# Substitutions in a minibinder against a YdhG-like domain-containing protein

The target, a YdhG-like domain-containing protein from Actinomycetes: MTVPAPPDHGDRSTRPNDGDVDAHLATVEPVARREDAQAVLALMREVTGAEPVLWGGSMVGFGRQPYRTADGKEREWFAVGLAARKAALTLYGLTYDGAQTDVLERLGPHTTGKGCLYLKRLSEVDLEVLRELVATAWSRNHTPD

The starting design, a 63-residue minibinder with three helices: GLRLEDLGPEEHAQIMERAEDRFSAQTGVYFADFMKMNDPDLRAQFEAAFQEAAQEVLEEVEQ

Here is the predicted structure of the unmutated complex.
């Protein structure tokens, strides 16, 4: 008996899918993380004018950002997004390539990583500054069809 | 071969996610709290977790 070959569907890549974003966020714990994630989702929907899409199992993305790695492979990512991870509420696309450092100084408590912004509690930051960060990132990152 | 700087936004997100998970599993410290502590031993442990995660993602991209 031979073991079936694994599917050839690019299984290492995170892909957009038809998952229900609102249902996904409804499962987030603790309640404070869930409410903050839902509030960021609403903010991003309003600013971008786009509908969120689930990417993989846990990332919520808006828009599209095509790119190519130096090995010549073409890939696609979202323009702005979030994940309600256990360790932190993570926002993507707002600080890629060191962008928006001056705006970040006005945001309130946060930390940054490679291409991402971490918030402990949404109530600790200035939502209008966050809105500005999202709007600028959307304009820079999103490739309209 | 590819370097970290040759990677794009998806790969950087994967590296950070793995590094954070590895760091938290190794130290028992939430990543968000670690960044506020300014602890040089914890910073060294995160750097090691980051380098391990980066190597894993680089190898996967090259496959």
């Amino acid at each position: 008996m031979t073991v079936p070959a694994p599917p050839d569907h690019g299984d290492r890549s995170t892909r957009p899918n038809d998952g229900d974003v609102d249902a996904h966020l409804a499962t987030v714990e603790p309640v404070a993380r869930r409410e903050d994630a839902q509030a960021v989702l609403a903010l991003m929907r309003e600013v971008t004018g786009a509908e969120p899409v689930l990417w993989g199992g846990s990332m919520v993305g808006f828009g599209r950002q095509p790119y190519r790695t130096a090995d010549g492979k073409e890939r696609e990512w979202f323009a702005v997004g979030l994940a309600a991870r256990k360790a932190a509420l993570t926002l993507y696309g707002l600080t890629y390539d060191g962008a928006q450092t001056d705006v970040l100084e006005r945001l309130g408590p946060h930390t940054t990583g490679k291409g991402c912004l971490y918030l402990k509690r949404l109530s600790e930051v200035d939502l209008e500054v966050l809105r500005e960060l999202v709007a600028t990132a959307w304009s820079r990152n999103h490739t309209p069809d | 071969g590819l370097r970290l700087e040759d990677l794009g936004p998806e790969e950087h997100a994967q590296i950070m996610e793995r590094a954070e998970d590895r760091f938290s599993a190794q130290t028992g410290v939430y990543f968000a709290d670690f960044m506020k502590m300014n602890d040089p031993d914890l910073r060294a442990q995160f750097e090691a977790a980051f380098q391990e995660a980066a190597q894993e993602v680089l190898e996967e991209v090259e496959q």

The site spans several target strands and their neighbouring loops. It offers aromatic side chains (Tyr67, Trp77, Tyr92, Tyr96, Tyr118), nonpolar ones such as Met59, and basic ones including Arg12, Arg75, Arg85 and Lys120. All structures and binding outcomes here are computed rather than measured. Each mutant carries one substitution in the binder and is compared with the best design so far.

## p.Ala32Val

Q: Is it true that p.Ala32Val would leave binding to the target unaffected?

A: No, predicted binding rises sharply. In helix 2, alanine only grazes target Ala87 and Ala88. Valine packs against both and also reaches target Thr111, Tyr118 and Lys120, although binder Met16 loses contact with that tyrosine. The branched, nonpolar side chain probably fills space that alanine leaves empty. The substitution is carried forward.

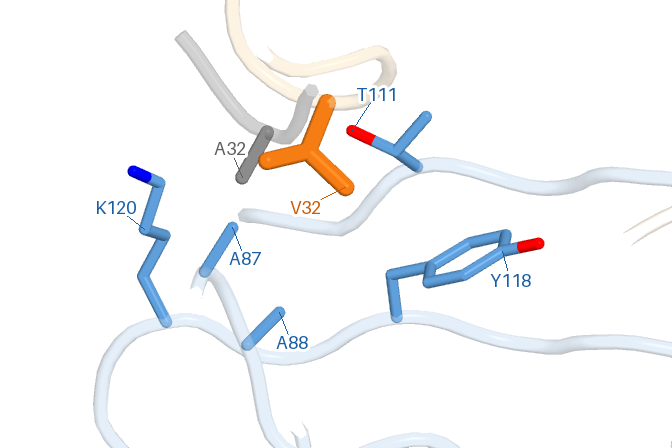
The p.Ala32Val site, with the old side chain gray, the new one orange, and target Ala87, Ala88, Thr111, Tyr118 and Lys120 blue. The close-ups each come from a single predicted structure, whose polar contacts are dashed; only those that persist from model to model count as bonds in the text.

## p.Glu17Met

Q: Compared with the best design so far, does the p.Glu17Met mutant have improved binding?

A: Yes, modelled binding improves. The helix 1 glutamate rests against target Arg85. Methionine keeps that contact, adds a backbone hydrogen bond to the arginine and reaches target Met59, a likely match for its flexible, nonpolar chain. Elsewhere, binder Gln14 and Val61 gain hydrogen bonds to the target, while binder Val32 loses touch with target Lys120. The methionine is kept.

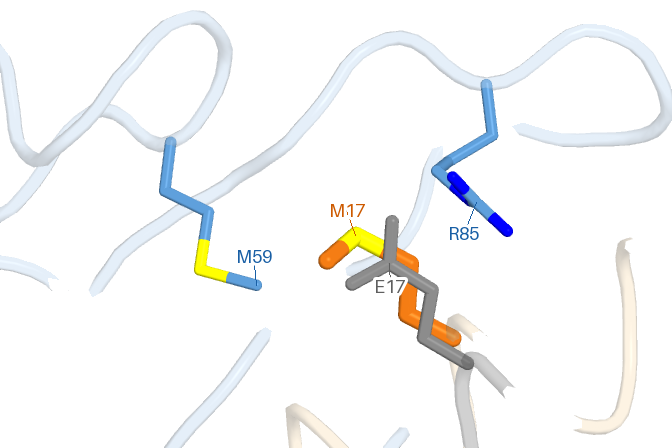
The p.Glu17Met site with target Met59 and Arg85.

## p.Pro9Tyr

Q: Does the p.Pro9Tyr mutant bind more tightly than the best design so far?

A: No, it is predicted to bind far less tightly. Proline, at the start of helix 1, nestles against target Tyr67 and Trp77. Tyrosine meets target Gln65, Trp77 and Tyr96 but leaves Tyr67. Binder Glu11 also stops packing against target Tyr67, and binder His12 loses its hydrogen bond to target Tyr96. The large ring seems to disturb a close fit, so proline stays.

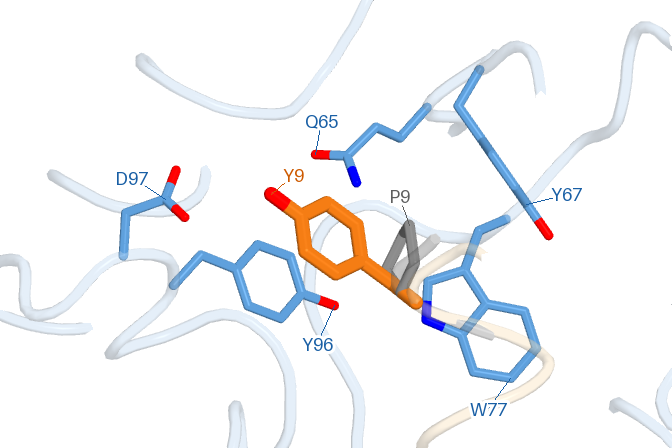
The p.Pro9Tyr site with target Gln65, Tyr67, Trp77 and Tyr96.

## p.Val32Ala

Q: Would the p.Val32Ala mutant bind less well than the best design so far?

A: Yes, it is expected to bind less well. Returning to alanine trades this helix 2 position's packing with target Thr111 and Tyr118 for contact with Ala87. New contacts from binder Leu7 and Glu10 apparently fail to compensate. Valine thus still helps with Met17 present in the binder, and it is retained.

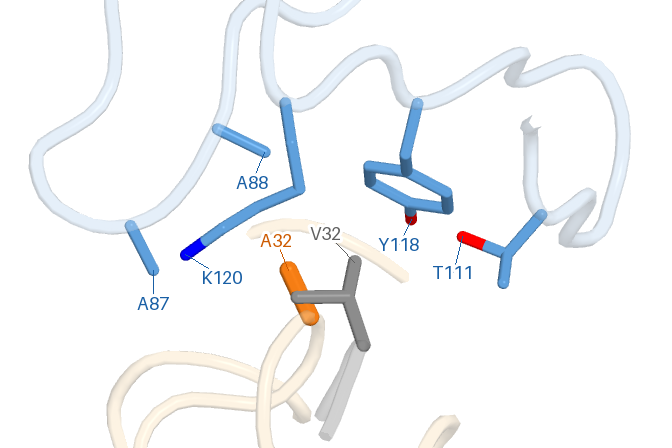
The p.Val32Ala site with target Ala87, Thr111 and Tyr118.

## p.Tyr30Val

Q: What happens to binding in the p.Tyr30Val mutant?

A: It is predicted to go down. From the loop before helix 2, tyrosine lies against target Lys86 and Ala87, whereas valine reaches only Ala87. An aromatic ring can cover the hydrocarbon part of a lysine, and losing that cover may outweigh the contact binder Val32 regains with target Lys120. Tyrosine stays.

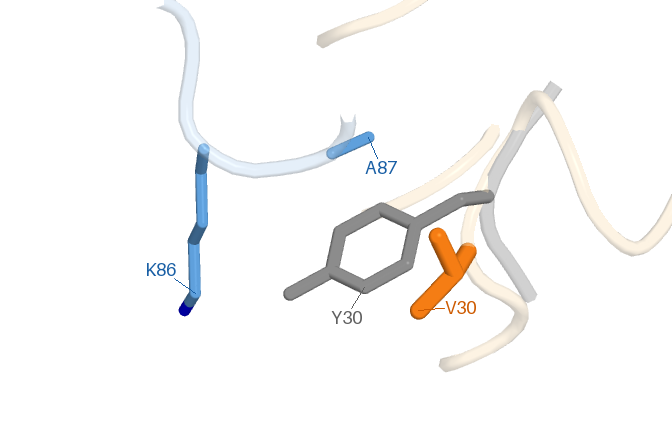
The p.Tyr30Val site with target Lys86 and Ala87.

## p.Glu10Tyr

Q: Is it true that p.Glu10Tyr would leave binding unaffected?

A: No, computed binding drops. This helix 1 glutamate leans on target Trp77 and hydrogen-bonds to the backbone of target Thr14. Tyrosine touches both residues without making that bond, and binder Gln14 loses its own bond to the threonine. Extra packing, including binder Ala13 against target Trp77, seems a poor exchange for those polar links. Glutamate is retained.

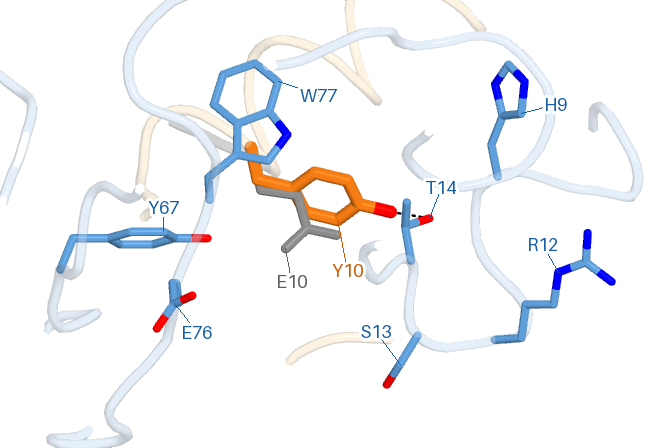
The p.Glu10Tyr site with nearby target residues, including Thr14, Tyr67 and Trp77.

## p.Asp6Glu

Q: Does p.Asp6Glu improve binding over the best design so far?

A: No, predicted binding is on a par. In the binder's opening loop, aspartate packs against target Ala70, and their backbones share a hydrogen bond. Glutamate, longer but equally charged, keeps the packing and loses the bond, which suggests that the bond contributes little. The substitution is not adopted.

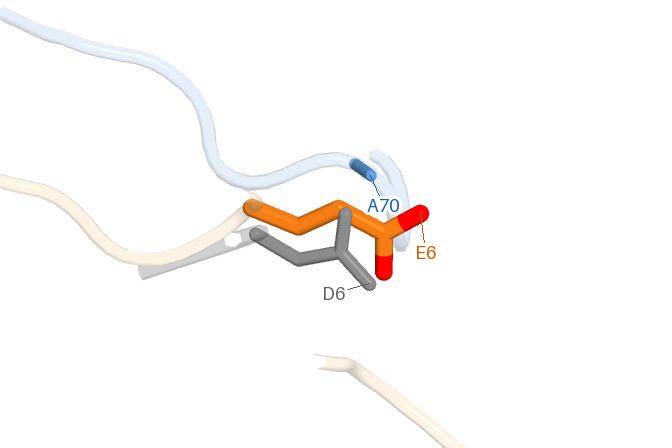
The p.Asp6Glu site with target Ala70.

## p.Asp6Pro

Q: Does the p.Asp6Pro mutant hold the target more tightly than the best design so far?

A: No, about as tightly in the prediction. Proline has no backbone amide hydrogen to donate, and it too loses the bond to target Ala70 while keeping the packing. A few contacts shift at binder Leu2, Pro9 and Val61. This loop position appears not to need a negative charge, but with nothing gained, aspartate stays.

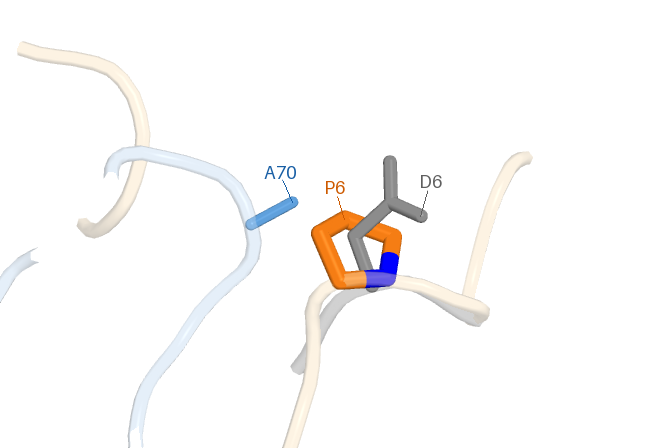
The p.Asp6Pro site with target Ala70.

## p.Phe31Tyr

Q: Would the p.Phe31Tyr mutant bind less well than the best design so far?

A: No, it is predicted to bind better. Phenylalanine in helix 2 sits against target Tyr118. Tyrosine preserves that contact, adds packing with target Gly113 and hydrogen-bonds to the backbone of target Thr112. Binder Val32 also regains target Lys120. The added hydroxyl probably supplies a polar anchor without disturbing the ring's fit. This substitution joins p.Ala32Val and p.Glu17Met.

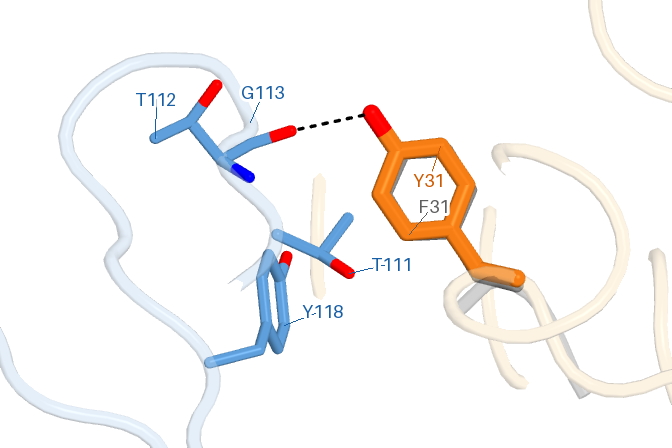
The p.Phe31Tyr site with target Thr111, Thr112, Gly113 and Tyr118.

## p.Ala13Tyr

Q: What happens to binding in the p.Ala13Tyr mutant?

A: Modelled binding goes down. Alanine in helix 1 fits against target Trp77 and Tyr92. Tyrosine keeps both and reaches target Met59, but binder Met17 loses its packing with target Met59 and Arg85, and binder Asp6 loses its backbone bond. The ring appears to crowd out a useful neighbour one helical turn away. Alanine stays.

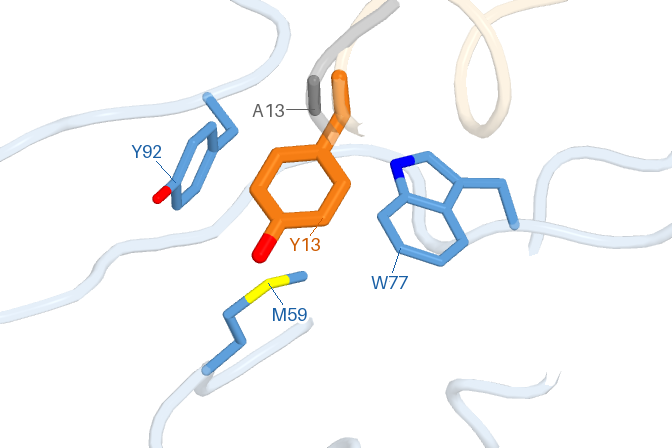
The p.Ala13Tyr site with target Met59, Trp77 and Tyr92.

## p.Gln63Asp

Q: Is it true that p.Gln63Asp would leave binding unaffected?

A: Yes, predicted binding is essentially unaffected. The binder's C-terminal glutamine only brushes target Lys73, and aspartate is just as loosely associated with target Arg12 and Lys73. An acid could pair with these basic residues, but no salt bridge forms, perhaps because the chain end is mobile. Glutamine is retained.

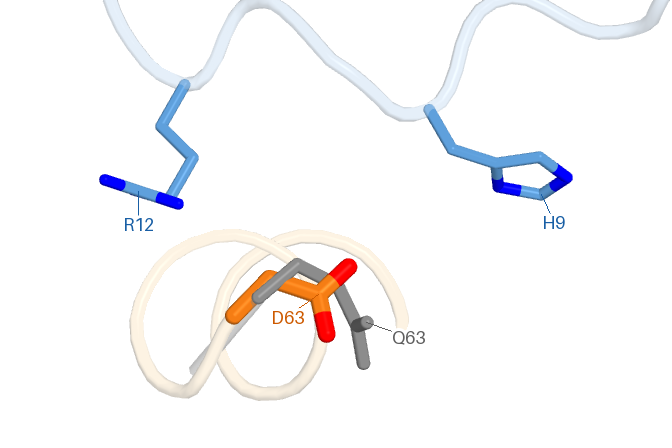
The p.Gln63Asp site with target His9 and Arg12.

## p.Gly8Met

Q: Compared with the best design so far, does the p.Gly8Met mutant have improved binding?

A: No, computed binding declines steeply. Glycine, just before helix 1, makes only glancing contact with target Tyr67, Thr69 and Tyr96. Methionine packs against target Tyr67, while binder Pro9 loses that ring and binder Asp6 loses its bond to target Ala70. The new side chain may displace the proline, or the turn may need glycine's backbone freedom. Glycine stays.

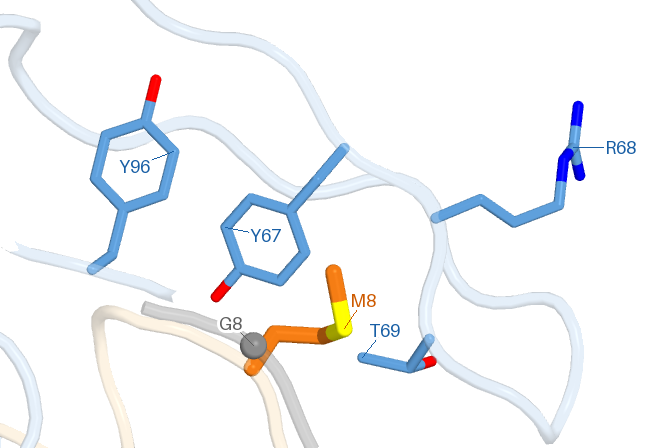
The p.Gly8Met site with target Tyr67, Arg68, Thr69 and Tyr96.

## p.Leu7Gln

Q: Does the p.Leu7Gln mutant bind more tightly than the best design so far?

A: No, it is expected to bind about as tightly. Leucine in the opening loop skims target Thr69 and Tyr96, and glutamine skims only Thr69. The backbone bond from binder Asp6 disappears with no evident cost. So little of the leucine meets the target that a polar replacement probably sacrifices little. Leucine remains.

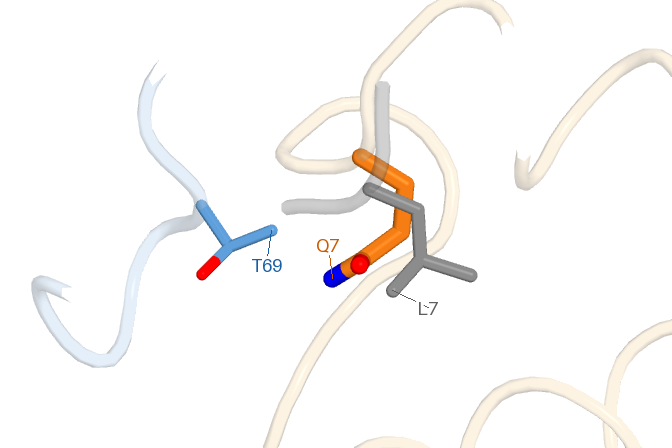
The p.Leu7Gln site with target Thr69.

## p.Arg18Ser

Q: Would the p.Arg18Ser mutant bind less well than the best design so far?

A: No, about as well, as modelled. This helix 1 arginine is only faintly in contact with target His9 and Arg12, and the short serine finds no lasting partner. Binder Gln14 moves its hydrogen bond from target Thr14 to the backbone of target Arg12. The position seems peripheral, and arginine is kept.

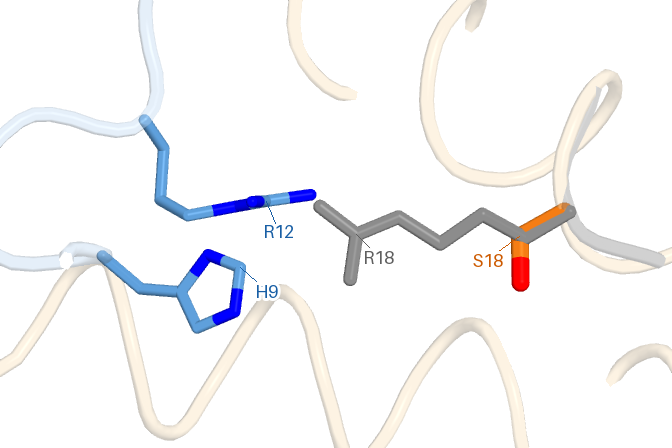
The p.Arg18Ser site with target His9 and Arg12.

## p.Glu56Ser

Q: What happens to binding in the p.Glu56Ser mutant?

A: It is predicted to stay about level. Glutamate in helix 3 scarcely reaches target His9, and serine makes no persistent contact. Neither the charge nor the length of this side chain appears to matter much to the interface. The substitution is set aside.

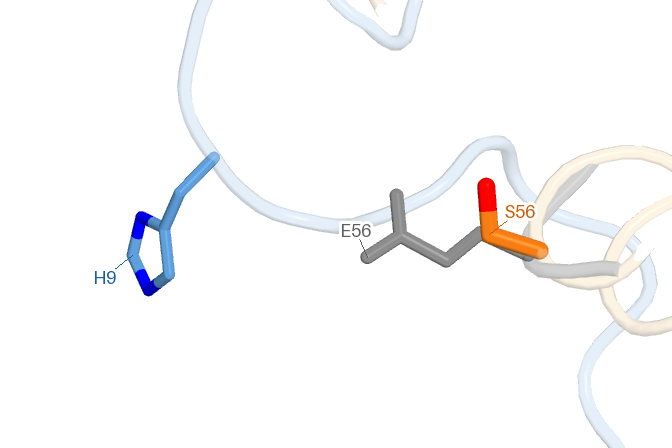
The p.Glu56Ser site with target His9.

## p.Glu60Leu

Q: Is it true that p.Glu60Leu would leave binding unaffected?

A: Yes, computed binding is essentially unchanged. Near the end of helix 3, glutamate engages target Arg12 through packing, a salt bridge and a backbone hydrogen bond. Uncharged leucine merely grazes target Gly10 and Arg12. The contacts do not explain why this loss is tolerated, though exposed salt bridges often add little because water competes for the charges. Glutamate stays.

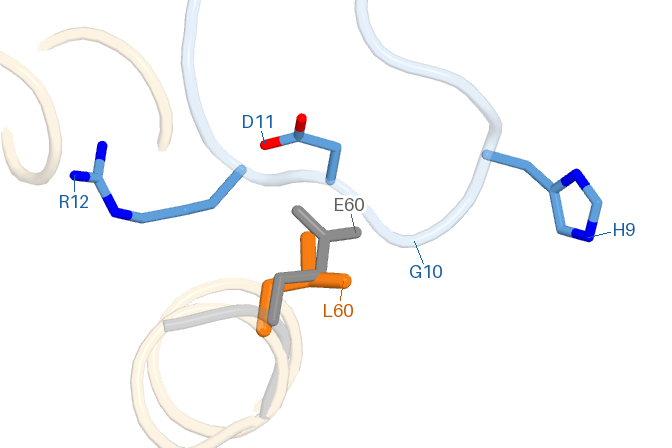
The p.Glu60Leu site with target His9, Gly10, Asp11 and Arg12.

## p.Leu7Tyr

Q: Does p.Leu7Tyr improve binding over the best design so far?

A: No, modelled binding is on a par. Tyrosine settles against target Thr69, which leucine only skims, but binder Leu2 in the same loop loses contact with target Ala70. These changes may cancel, or, as the glutamine mutant suggests, this position may simply matter little. Leucine is retained.

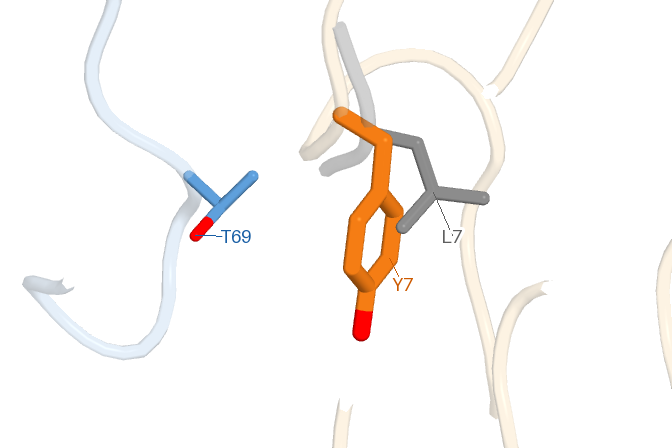
The p.Leu7Tyr site with target Thr69.

## p.Ala13Glu

Q: Does the p.Ala13Glu mutant bind more tightly than the best design so far?

A: No, it is predicted to bind far less tightly. Glutamate keeps alanine's packing with target Trp77 and Tyr92 and even hydrogen-bonds to Trp77. Elsewhere, binder Gln63 gains a backbone bond to target Lys73, and binder Glu60 stops packing against target Arg12. These contacts alone do not explain so large a drop. A plausible cause is the cost of burying a charge in a tight aromatic space that also accommodates tyrosine poorly. Alanine stays.

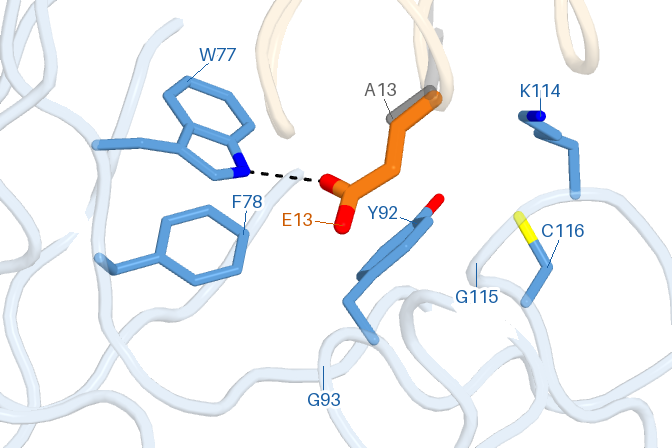
The p.Ala13Glu site with surrounding target residues, including Trp77, Phe78, Tyr92 and Cys116.

## The resulting design

The best design overall combines p.Glu17Met, p.Phe31Tyr and p.Ala32Val. It is predicted to bind far better than the start, and its interface is modelled with confidence.

Its sequence: GLRLEDLGPEEHAQIMMRAEDRFSAQTGVYYVDFMKMNDPDLRAQFEAAFQEAAQEVLEEVEQ

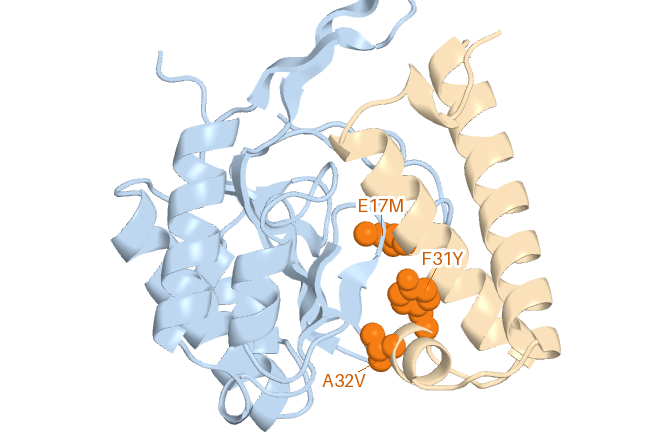
The whole final complex, with the target pale blue, the binder pale orange and the side chains that differ from the start as orange spheres.

## What this target wants from a binder

The predictions favor an interface carried by helix 1 and the start of helix 2. In and beside helix 2, they favor a branched nonpolar Val32 against target Thr111 and Tyr118, a Tyr31 that combines ring packing with a hydrogen bond to the target backbone, and an aromatic Tyr30 long enough to reach target Lys86.

Along helix 1, they favor a compact Pro9 against target Tyr67 and Trp77, glutamate over tyrosine at position 10, a small, uncharged Ala13 against target Trp77 and Tyr92, and a flexible, nonpolar Met17 beside target Met59 and Arg85. Modelled salt bridges link binder Glu11 to target Arg75, binder Glu20 and Asp21 to target Arg85, and binder Asp33 to target Lys120, but no mutant tests them.

Binder positions 6, 7, 18, 56, 60 and 63 tolerate the substitutions tried, with no predicted gain. The predictions argue against shrinking positions 30 or 32, placing an acid at 13, and adding bulk at 8, 9 or 13, where a larger side chain can gain contacts while its neighbours lose theirs.